The binder covered a patch on the ribonuclease P protein component from Flavobacteriales where a helix lies alongside a set of strands, with hydrophobic side chains in the middle and lysines and arginines around the rim. All structures and binding effects described here came from computational prediction, not from experiments.

Target sequence: MDDDGHREPHSRQGLNVSTPPSDSPDLKQGRDRSLKRRVVIDRVFAEGMSAKGFPLIARYALVAPDGPAPSRVAFTVSKKRLRKAVDRNRTKRLMRESWRLHRSTFESTLPPAHQWAVVLIFVGKALPTADEMERGMVKLLGRMCAPASDNA

Starting minibinder, 63 residues: QDIFEQLRDEFIVYIEMTDEDGELRGSVKRTVRDISKNLKDNFGGVASREIDRLTDEFIELLR

The predicted pose of the binder on its target:
């Protein structure tokens, strides 16, 4: 990353790649980015791909776009994994933050005229630390970027 | 094995997301079977019998 050019974060003017459009999906994390439609959830579970990065599993599929975001995500923590609601809510917050921080490479894999539908599933046995969640999320997202069956 | 634990986690989460009043529906049973089929396609025949058994157990629990 050095003088190849030393070009990535360099003195180039007109860094149009560094000026995101006003409707950039990374600027919004809210209702437009939540996966809620039952038909889509059913499809993700029935037909989607799977990836794992402990303490997380993902089911994900390409679907028709619903809004401008590259992905819609459901963050799930089962009562069978963490019994207390406060613990589940805290874990979901960690999942959302780590997803937001690391999702961009996976979202860049999106083919035209599609949207990623993702169900993220916590599978740990206790409250995760932020470091544990981040390591799992990075591993998970890396696996989600790989073709699931390059060679079947 | 990790496969069976993954299947169990996916079934439980799917049920929790879709069955808010506890009623069993035909579409839920179909989706549970499709989850099972998708997982078998990813892991091959050695695990298929156990995946089928676990799937049948979960469908019975949805009655």
């Amino acid at each position: 990353m050095d003088d190849d050019g030393h070009r990535e974060p360099h003195s180039r003017q007109g860094l149009n790649v560094s000026t995101p459009p006003s409707d950039s999906p990374d600027l919004k994390q809210g209702r437009d980015r939540s996966l809620k439609r039952r038909v889509v959830i059913d499809r993700v579970f029935a037909e989607g791909m799977s990836a794992k990065g402990f303490p997380l599993i993902a089911r994900y599929a390409l679907v028709a776009p619903d809004g401008p975001a590259p992905s819609r995500v459901a963050f799930t923590v089962s009562k069978k994994r963490l019994r207390k609601a406060v613990d589940r809510n805290r874990t979901k917050r960690l999942m959302r933050e780590s997803w937001r921080l690391h999702r961009s490479t996976f979202e860049s894999t999106l083919p035209p005229a599609h949207q990623w539908a993702v169900v993220l599933i916590f599978v740990g046995k206790a409250l995760p630390t932020a470091d544990e969640m981040e390591r799992g999320m990075v591993k998970l997202l890396g696996r989600m970027c790989a073709p699931a069956s390059d060679n079947a | 094995q990790d496969i069976f634990e993954q299947l169990r986690d996916e079934f439980i989460v799917y049920i929790e997301m879709t069955d808010e009043d506890g009623e069993l529906r035909g579409s839920v049973k179909r989706t549970v079977r499709d989850i099972s089929k998708n997982l078998k396609d990813n892991f091959g025949g050695v695990a298929s019998r156990e995946i089928d058994r676990l799937t049948d157990e979960f469908i019975e629990l949805l009655r």

The binder met this surface with its first two helices. Each step mutated the best design so far and was compared with it.

The first step was Q6E, in helix 1, where binder Gln6 hydrogen-bonded to target Ser50 and rested on Ile57. The mutation was predicted to diminish binding and was dropped. The complex could not be modelled with confidence, so the cause remained unclear.

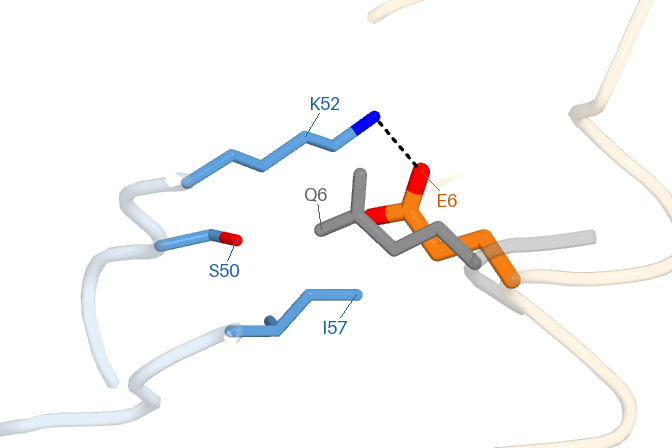
Q6E near target Ser50, Lys52 and Ile57, with the old side chain in gray, the new one in orange and target residues in blue. In every panel, a dashed line is a polar contact in that particular model; some don't hold up in repeat predictions, and the text doesn't count them.

E10I replaced a helix 1 glutamate that formed a salt bridge with target Arg59. This was predicted to boost binding, and it was kept. Ile10 packed against target Phe45, while binder Thr31 gained contact with target Asp42. Covering an aromatic ring with a hydrophobic side chain was probably worth more than the ion pair.

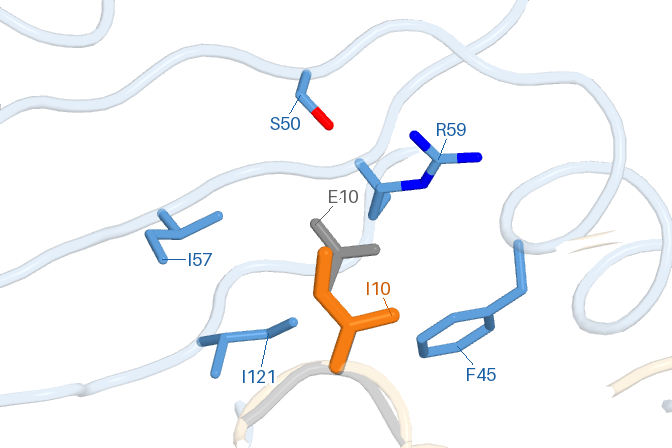
E10I among target Phe45, Ile57, Arg59 and Ile121.

Next came V28Q and N38Y in helix 2. Binder Val28 grazed target Arg38, and binder Asn38 lay against target Ala46 and Glu47 while hydrogen-bonding to Arg59. The pair diminished predicted binding and was discarded. Gln28 stayed peripheral, and Tyr38 only brushed the former partners of Asn38, suggesting that a small polar side chain fitted better there.

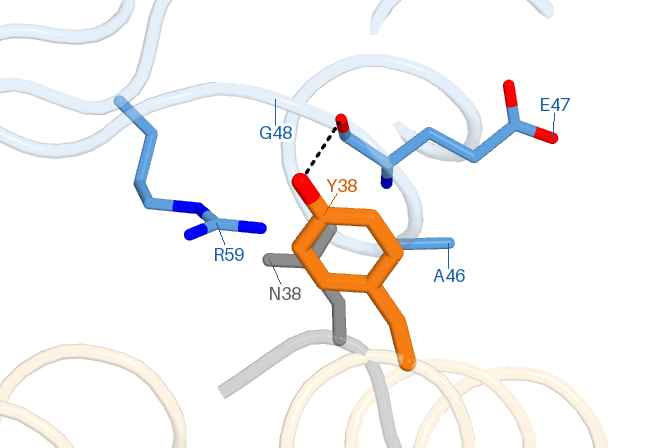
N38Y beside target Ala46, Glu47, Gly48 and Arg59.

Y14H, E16Q, R25E and T31N followed. Binder Tyr14 hydrogen-bonded to target Asp42 and packed on it and Phe45, Glu16 bonded to target Ser78 and the Lys79 backbone, Thr31 touched Asp42, and Arg25 had no lasting partner. Predicted binding was sharply diminished, and the set was rejected. His14 and Asn31 both bonded to Asp42, and Gln16 to the target backbone, but His14 no longer packed on Asp42 and binder Thr18 left target Arg38. Lost packing may have mattered, though no single mutation could be blamed.

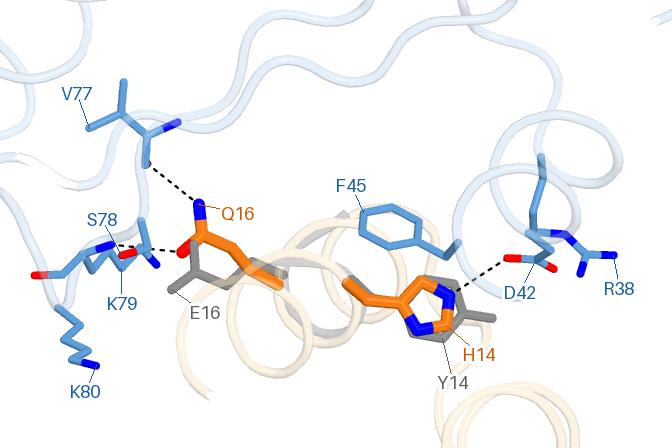
E16Q and Y14H with target Asp42, Phe45, Val77, Ser78 and Lys79.

F43Y altered a binder loop residue that touched Ala152, at the target's C-terminus. Predicted binding stayed about the same, so Phe43 remained. Tyr43 found no stable partner, which suggested that the tail contact mattered little.

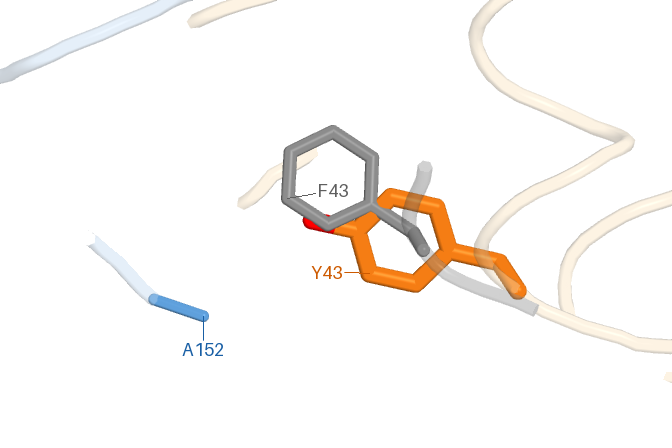
F43Y near target Ala152.

I10K exchanged the binder isoleucine lying on target Phe45 for lysine. This was predicted to diminish binding severely, and Ile10 stayed. No reliable complex emerged. A positive charge probably suited neither the hydrophobic surface nor nearby target Arg59.

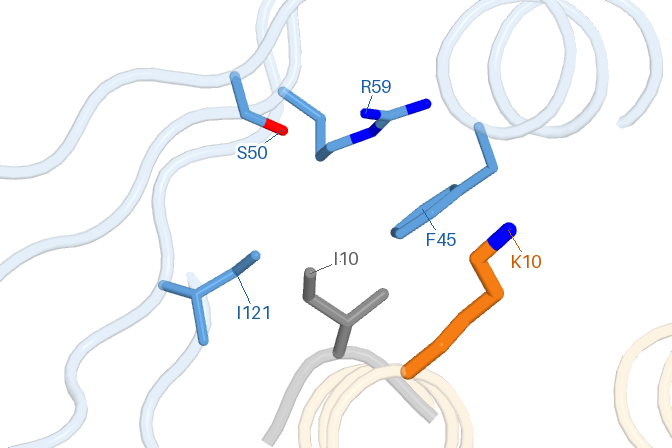
I10K among target Phe45, Ser50, Arg59 and Ile121.

Q1M and S27D changed the binder's free N-terminal residue and a helix 2 serine that hydrogen-bonded to target Arg38. Together they were predicted to boost binding and were carried forward. Met1 stayed clear of the target, Asp27 only skimmed Arg38, and binder Met17 gained contact with target Val119. A negative charge near the arginine may have helped, but the contacts gave no firm explanation.

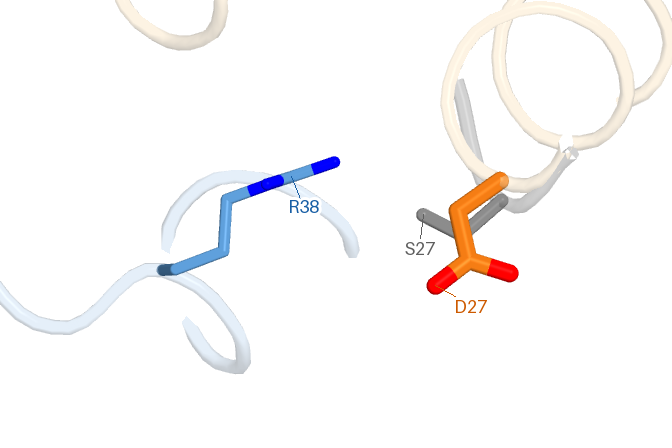
S27D beside target Arg38.

Another step combined I10V, Y14I, I35V and N42A. Binder Ile10, Tyr14 and Ile35 all packed against target Phe45, with Ile10 also reaching Ile57 and Tyr14 bonding to Asp42. Binder Asn42 lightly touched target Gly48 and Arg59. The set was predicted to diminish binding greatly and was abandoned. Its placement on the target was uncertain, but shrinking so much of the cover over Phe45 at once was a plausible cause.

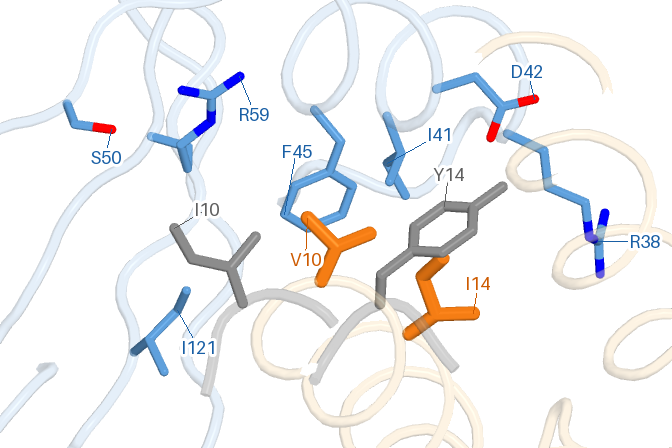
Y14I and I10V with target Ile41, Asp42, Phe45, Arg59 and Ile121.

V13M and D34Y were then tried, where binder Val13 sat on target Thr76 and Ile121 and Asp34 just reached target Ala46. Predicted binding diminished, and neither was kept. Met13 extended to target Val77 and Ser78, and Tyr34 packed on Ala46. Broader contact was no guarantee of a better fit, perhaps because methionine crowded a space suited to valine.

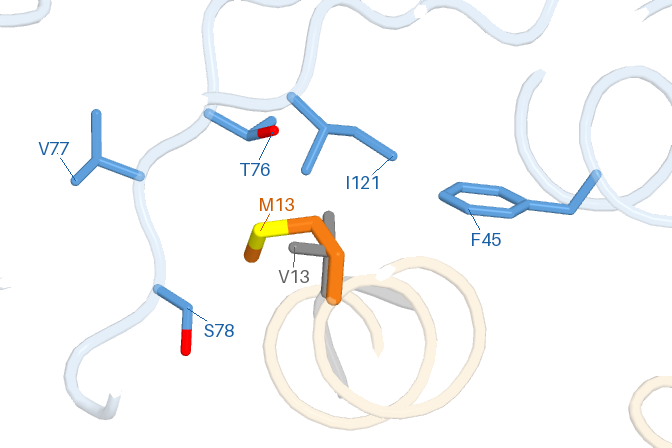
V13M among target Phe45, Thr76, Val77, Ser78 and Ile121.

L61M lay in helix 3, where the leucine made no regular contact with the target. The prediction was a boost in binding, and the mutation was retained. Met61 also stayed off the interface, although binder Asn38 gained a hydrogen bond to the target Ala46 backbone. Any effect was presumably indirect.

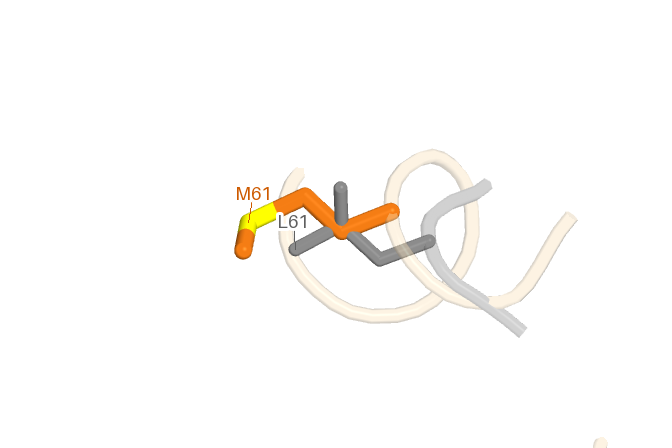
L61M, with no target residue close enough to draw.

T18S and E23V changed a helix 1 threonine resting on target Arg38 and a loop glutamate without a partner. They too were predicted to boost binding, giving a new best design so far. Neither new side chain held a steady contact, but binder Arg25 now lay against target Arg38. The reason for the gain was not evident.

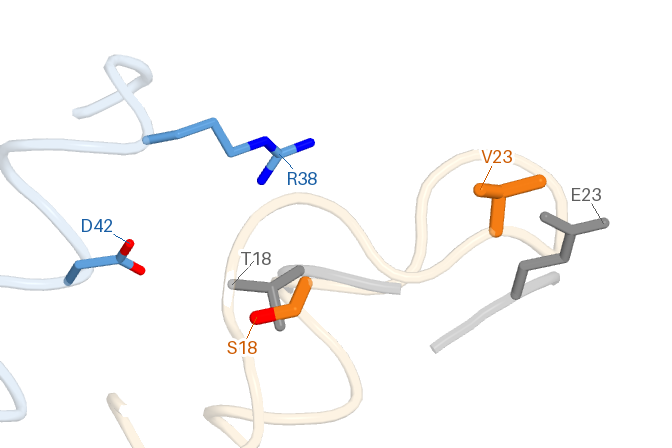
T18S and E23V near target Arg38 and Asp42.

Q6E, I35V and F43Y were next tested together. Binder Gln6 touched target Ile57, Ile35 touched Phe45, and Phe43 had no consistent partner. The combination was predicted to diminish binding and was set aside. Glu6 formed a salt bridge with target Lys52, Val35 contacted Phe45 and Ala46, and Tyr43 grazed Ser50. These reasonable-looking contacts did not account for the loss.

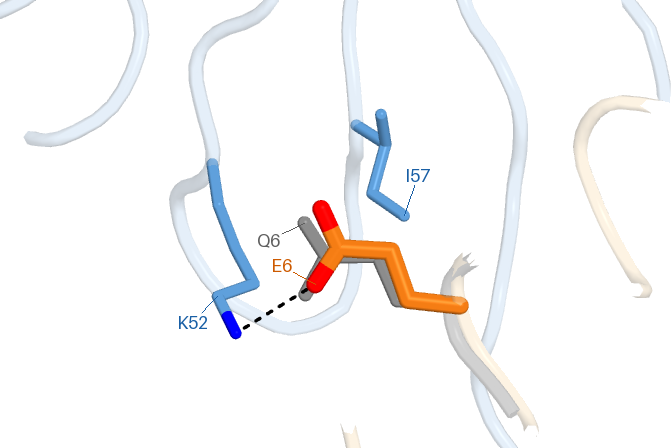
Q6E beside target Lys52 and Ile57.

V13S, M17V, E20D and D34E came next. Binder Val13 packed on target Thr76 and Ile121, Met17 on Ile41, Phe45 and Thr76, and Asp34 on Ala46, while Glu20 paired with target Arg38. Binding was predicted to diminish steeply, so all were dropped. Ser13 hydrogen-bonded to Thr76, but Val17 no longer reached Phe45, Asp20 lost the salt bridge, and Glu34 hardly met Ala46. A smaller, more polar core probably contributed.

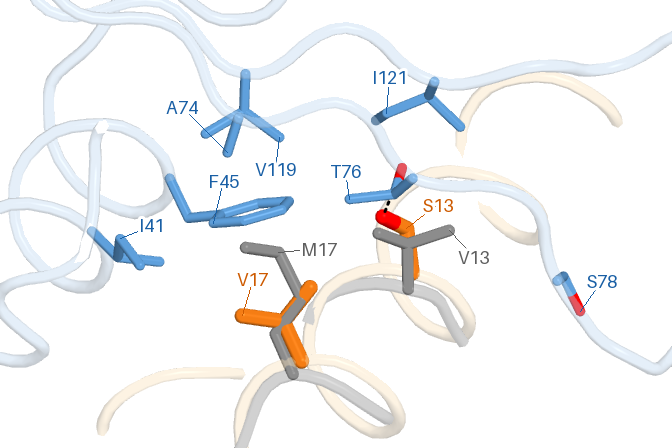
M17V and V13S with target Ile41, Phe45, Thr76 and Ile121.

I35V and N42Q altered helix 2, where Ile35 lay on target Phe45 and Asn42 skirted target Gly48 and Arg59. This pair diminished predicted binding and was not adopted. Val35 still touched Phe45, while Gln42 merely brushed target Gly48, Met49, Ser50 and Arg59. The longer amide may have gained too little to offset the smaller valine.

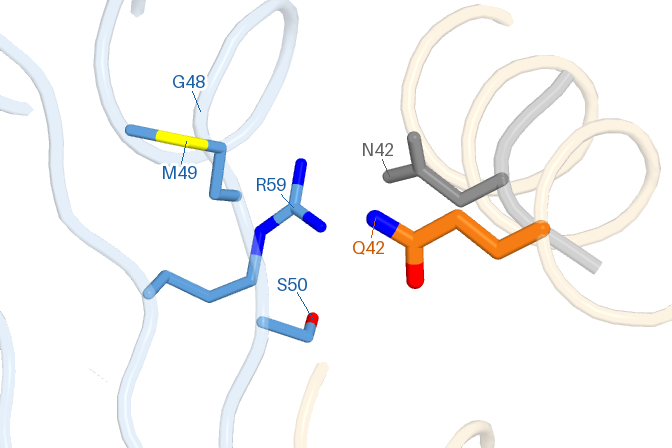
N42Q near target Gly48, Met49, Ser50 and Arg59.

I35V and N42Q were then joined by D34K and F43Y, replacing a binder aspartate on target Ala46 and the unpartnered loop phenylalanine. The group was predicted to boost binding, and all four were kept. Gln42 now hydrogen-bonded to target Ser50 and the Gly48 backbone. Lys34 and Val35 preserved the old packing, and Tyr43 grazed Ser50. Binder Ser18 and Asp21 engaged target Arg38 as Arg25 left it, and binder Glu16 lost its bond to target Ser78. Comparison with the previous step pointed to D34K, F43Y or both, possibly through better seating of Gln42.

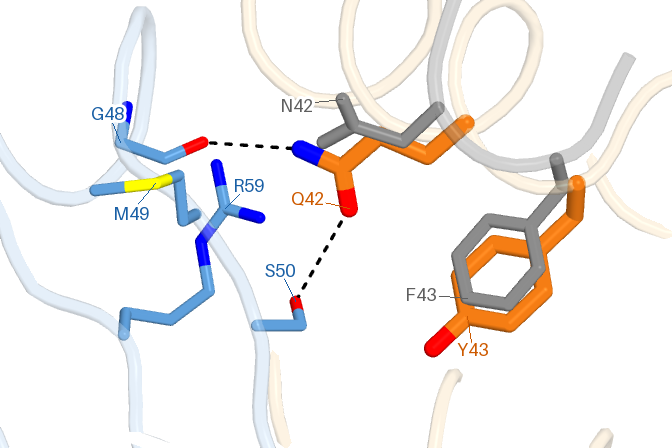
N42Q and F43Y beside target Gly48, Met49, Ser50 and Arg59.

Q6E was tried with G44P and R63N. Binder Gln6 rested on target Ile57 and Val123, whereas Gly44 and Arg63 lay off the interface. A boost in binding was predicted, and this became the best design so far. Glu6 paired with target Lys52, Tyr43 hydrogen-bonded to Ser50, and Gln42 shifted to the Ser50 backbone and packed on Met49. Proline may have steadied the loop. Since the same salt bridge had appeared in a losing design, the value of Q6E seemed to depend on its surroundings.

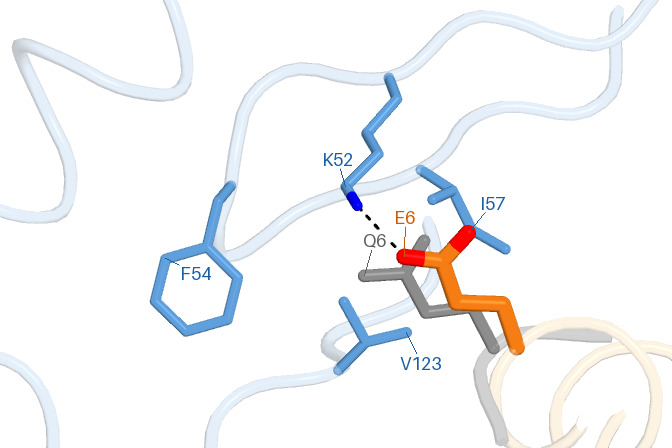
Q6E with target Lys52, Phe54, Ile57 and Val123.

V13D, T31I, K34R and Q42K replaced binder residues touching, respectively, target Thr76 and Ile121, Asp42, Ala46, and Met49 and Ser50. Predicted binding was greatly diminished, and the set was discarded. No trustworthy binding mode was found. Burying an aspartate against target Ile121 was a likely culprit, though it was not tested alone.

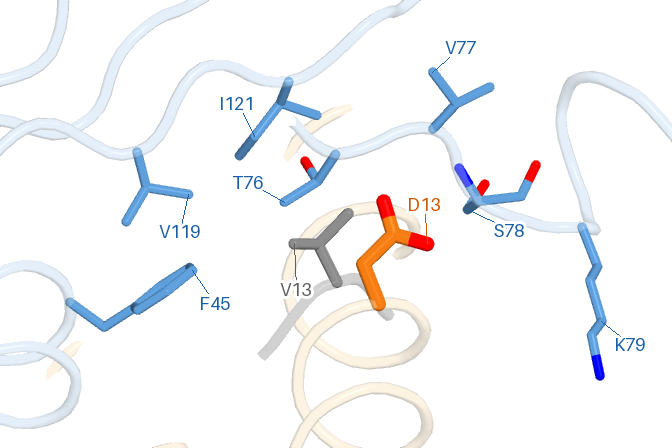
V13D, laid onto the earlier design's pose, near target Phe45, Thr76, Val119 and Ile121.

Y14K and T31N changed the binder tyrosine that contacted target Asp42 and Phe45 and the threonine lying on Asp42. They were predicted to diminish binding and were rejected. Lys14 formed a salt bridge with Asp42 and still touched Phe45, and Asn31 hydrogen-bonded to Asp42. However, binder Met17, Ser18 and Asp21 each lost a contact with target Arg38, suggesting that the new polar pairings came at the expense of the neighbouring fit.

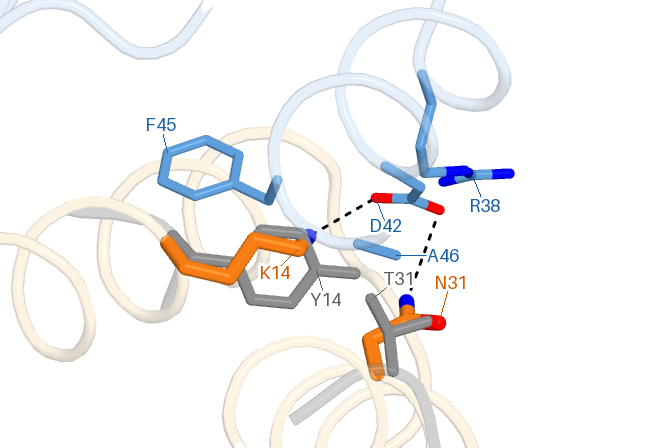
Y14K and T31N with target Arg38, Asp42, Phe45 and Ala46.

The best design overall carried Q1M, Q6E, E10I, T18S, E23V, S27D, D34K, I35V, N42Q, F43Y, G44P, L61M and R63N. It was predicted to bind far better than the starting design, with a confidently modelled interface.

Final sequence: MDIFEELRDIFIVYIEMSDEDGVLRGDVKRTVRKVSKNLKDQYPGVASREIDRLTDEFIEMLN

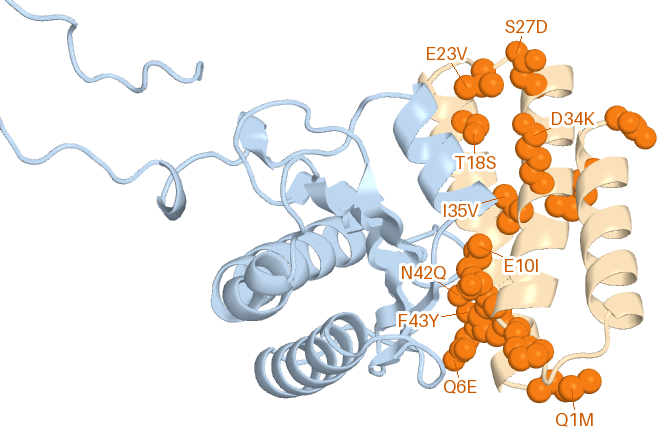
The final complex, with the target in pale blue, the binder in pale orange and side chains that differ from the start as orange spheres.

The predictions favored a hydrophobic core on target Phe45, Ile41, Thr76 and Ile121. The binder supplied it with isoleucine at position 10, compact valine at 13, aromatic tyrosine at 14, long methionine at 17 and a branched aliphatic residue at 35. Tyr14 also hydrogen-bonded to target Asp42, with binder Thr31 packed alongside.

At the rim, the favored design set binder Glu5, Glu6, Asp9 and Asp21 against target Lys80, Lys52, Arg81 and Arg38, respectively. Binder Asn38, Gln42 and Tyr43 provided hydrogen bonds along target Gly48 to Ser50 and to Arg59. Several of these contacts arose in groups of mutations or were never tested, so their individual worth remained uncertain.

The clearest thing to avoid was a charge at binder position 10, especially a positive one. Combinations that replaced Val13 or Tyr14, shortened Met17 or put a bulky ring at 38 also fared worse. Overall, the predictions favored keeping the core well packed over adding polar contacts at its expense.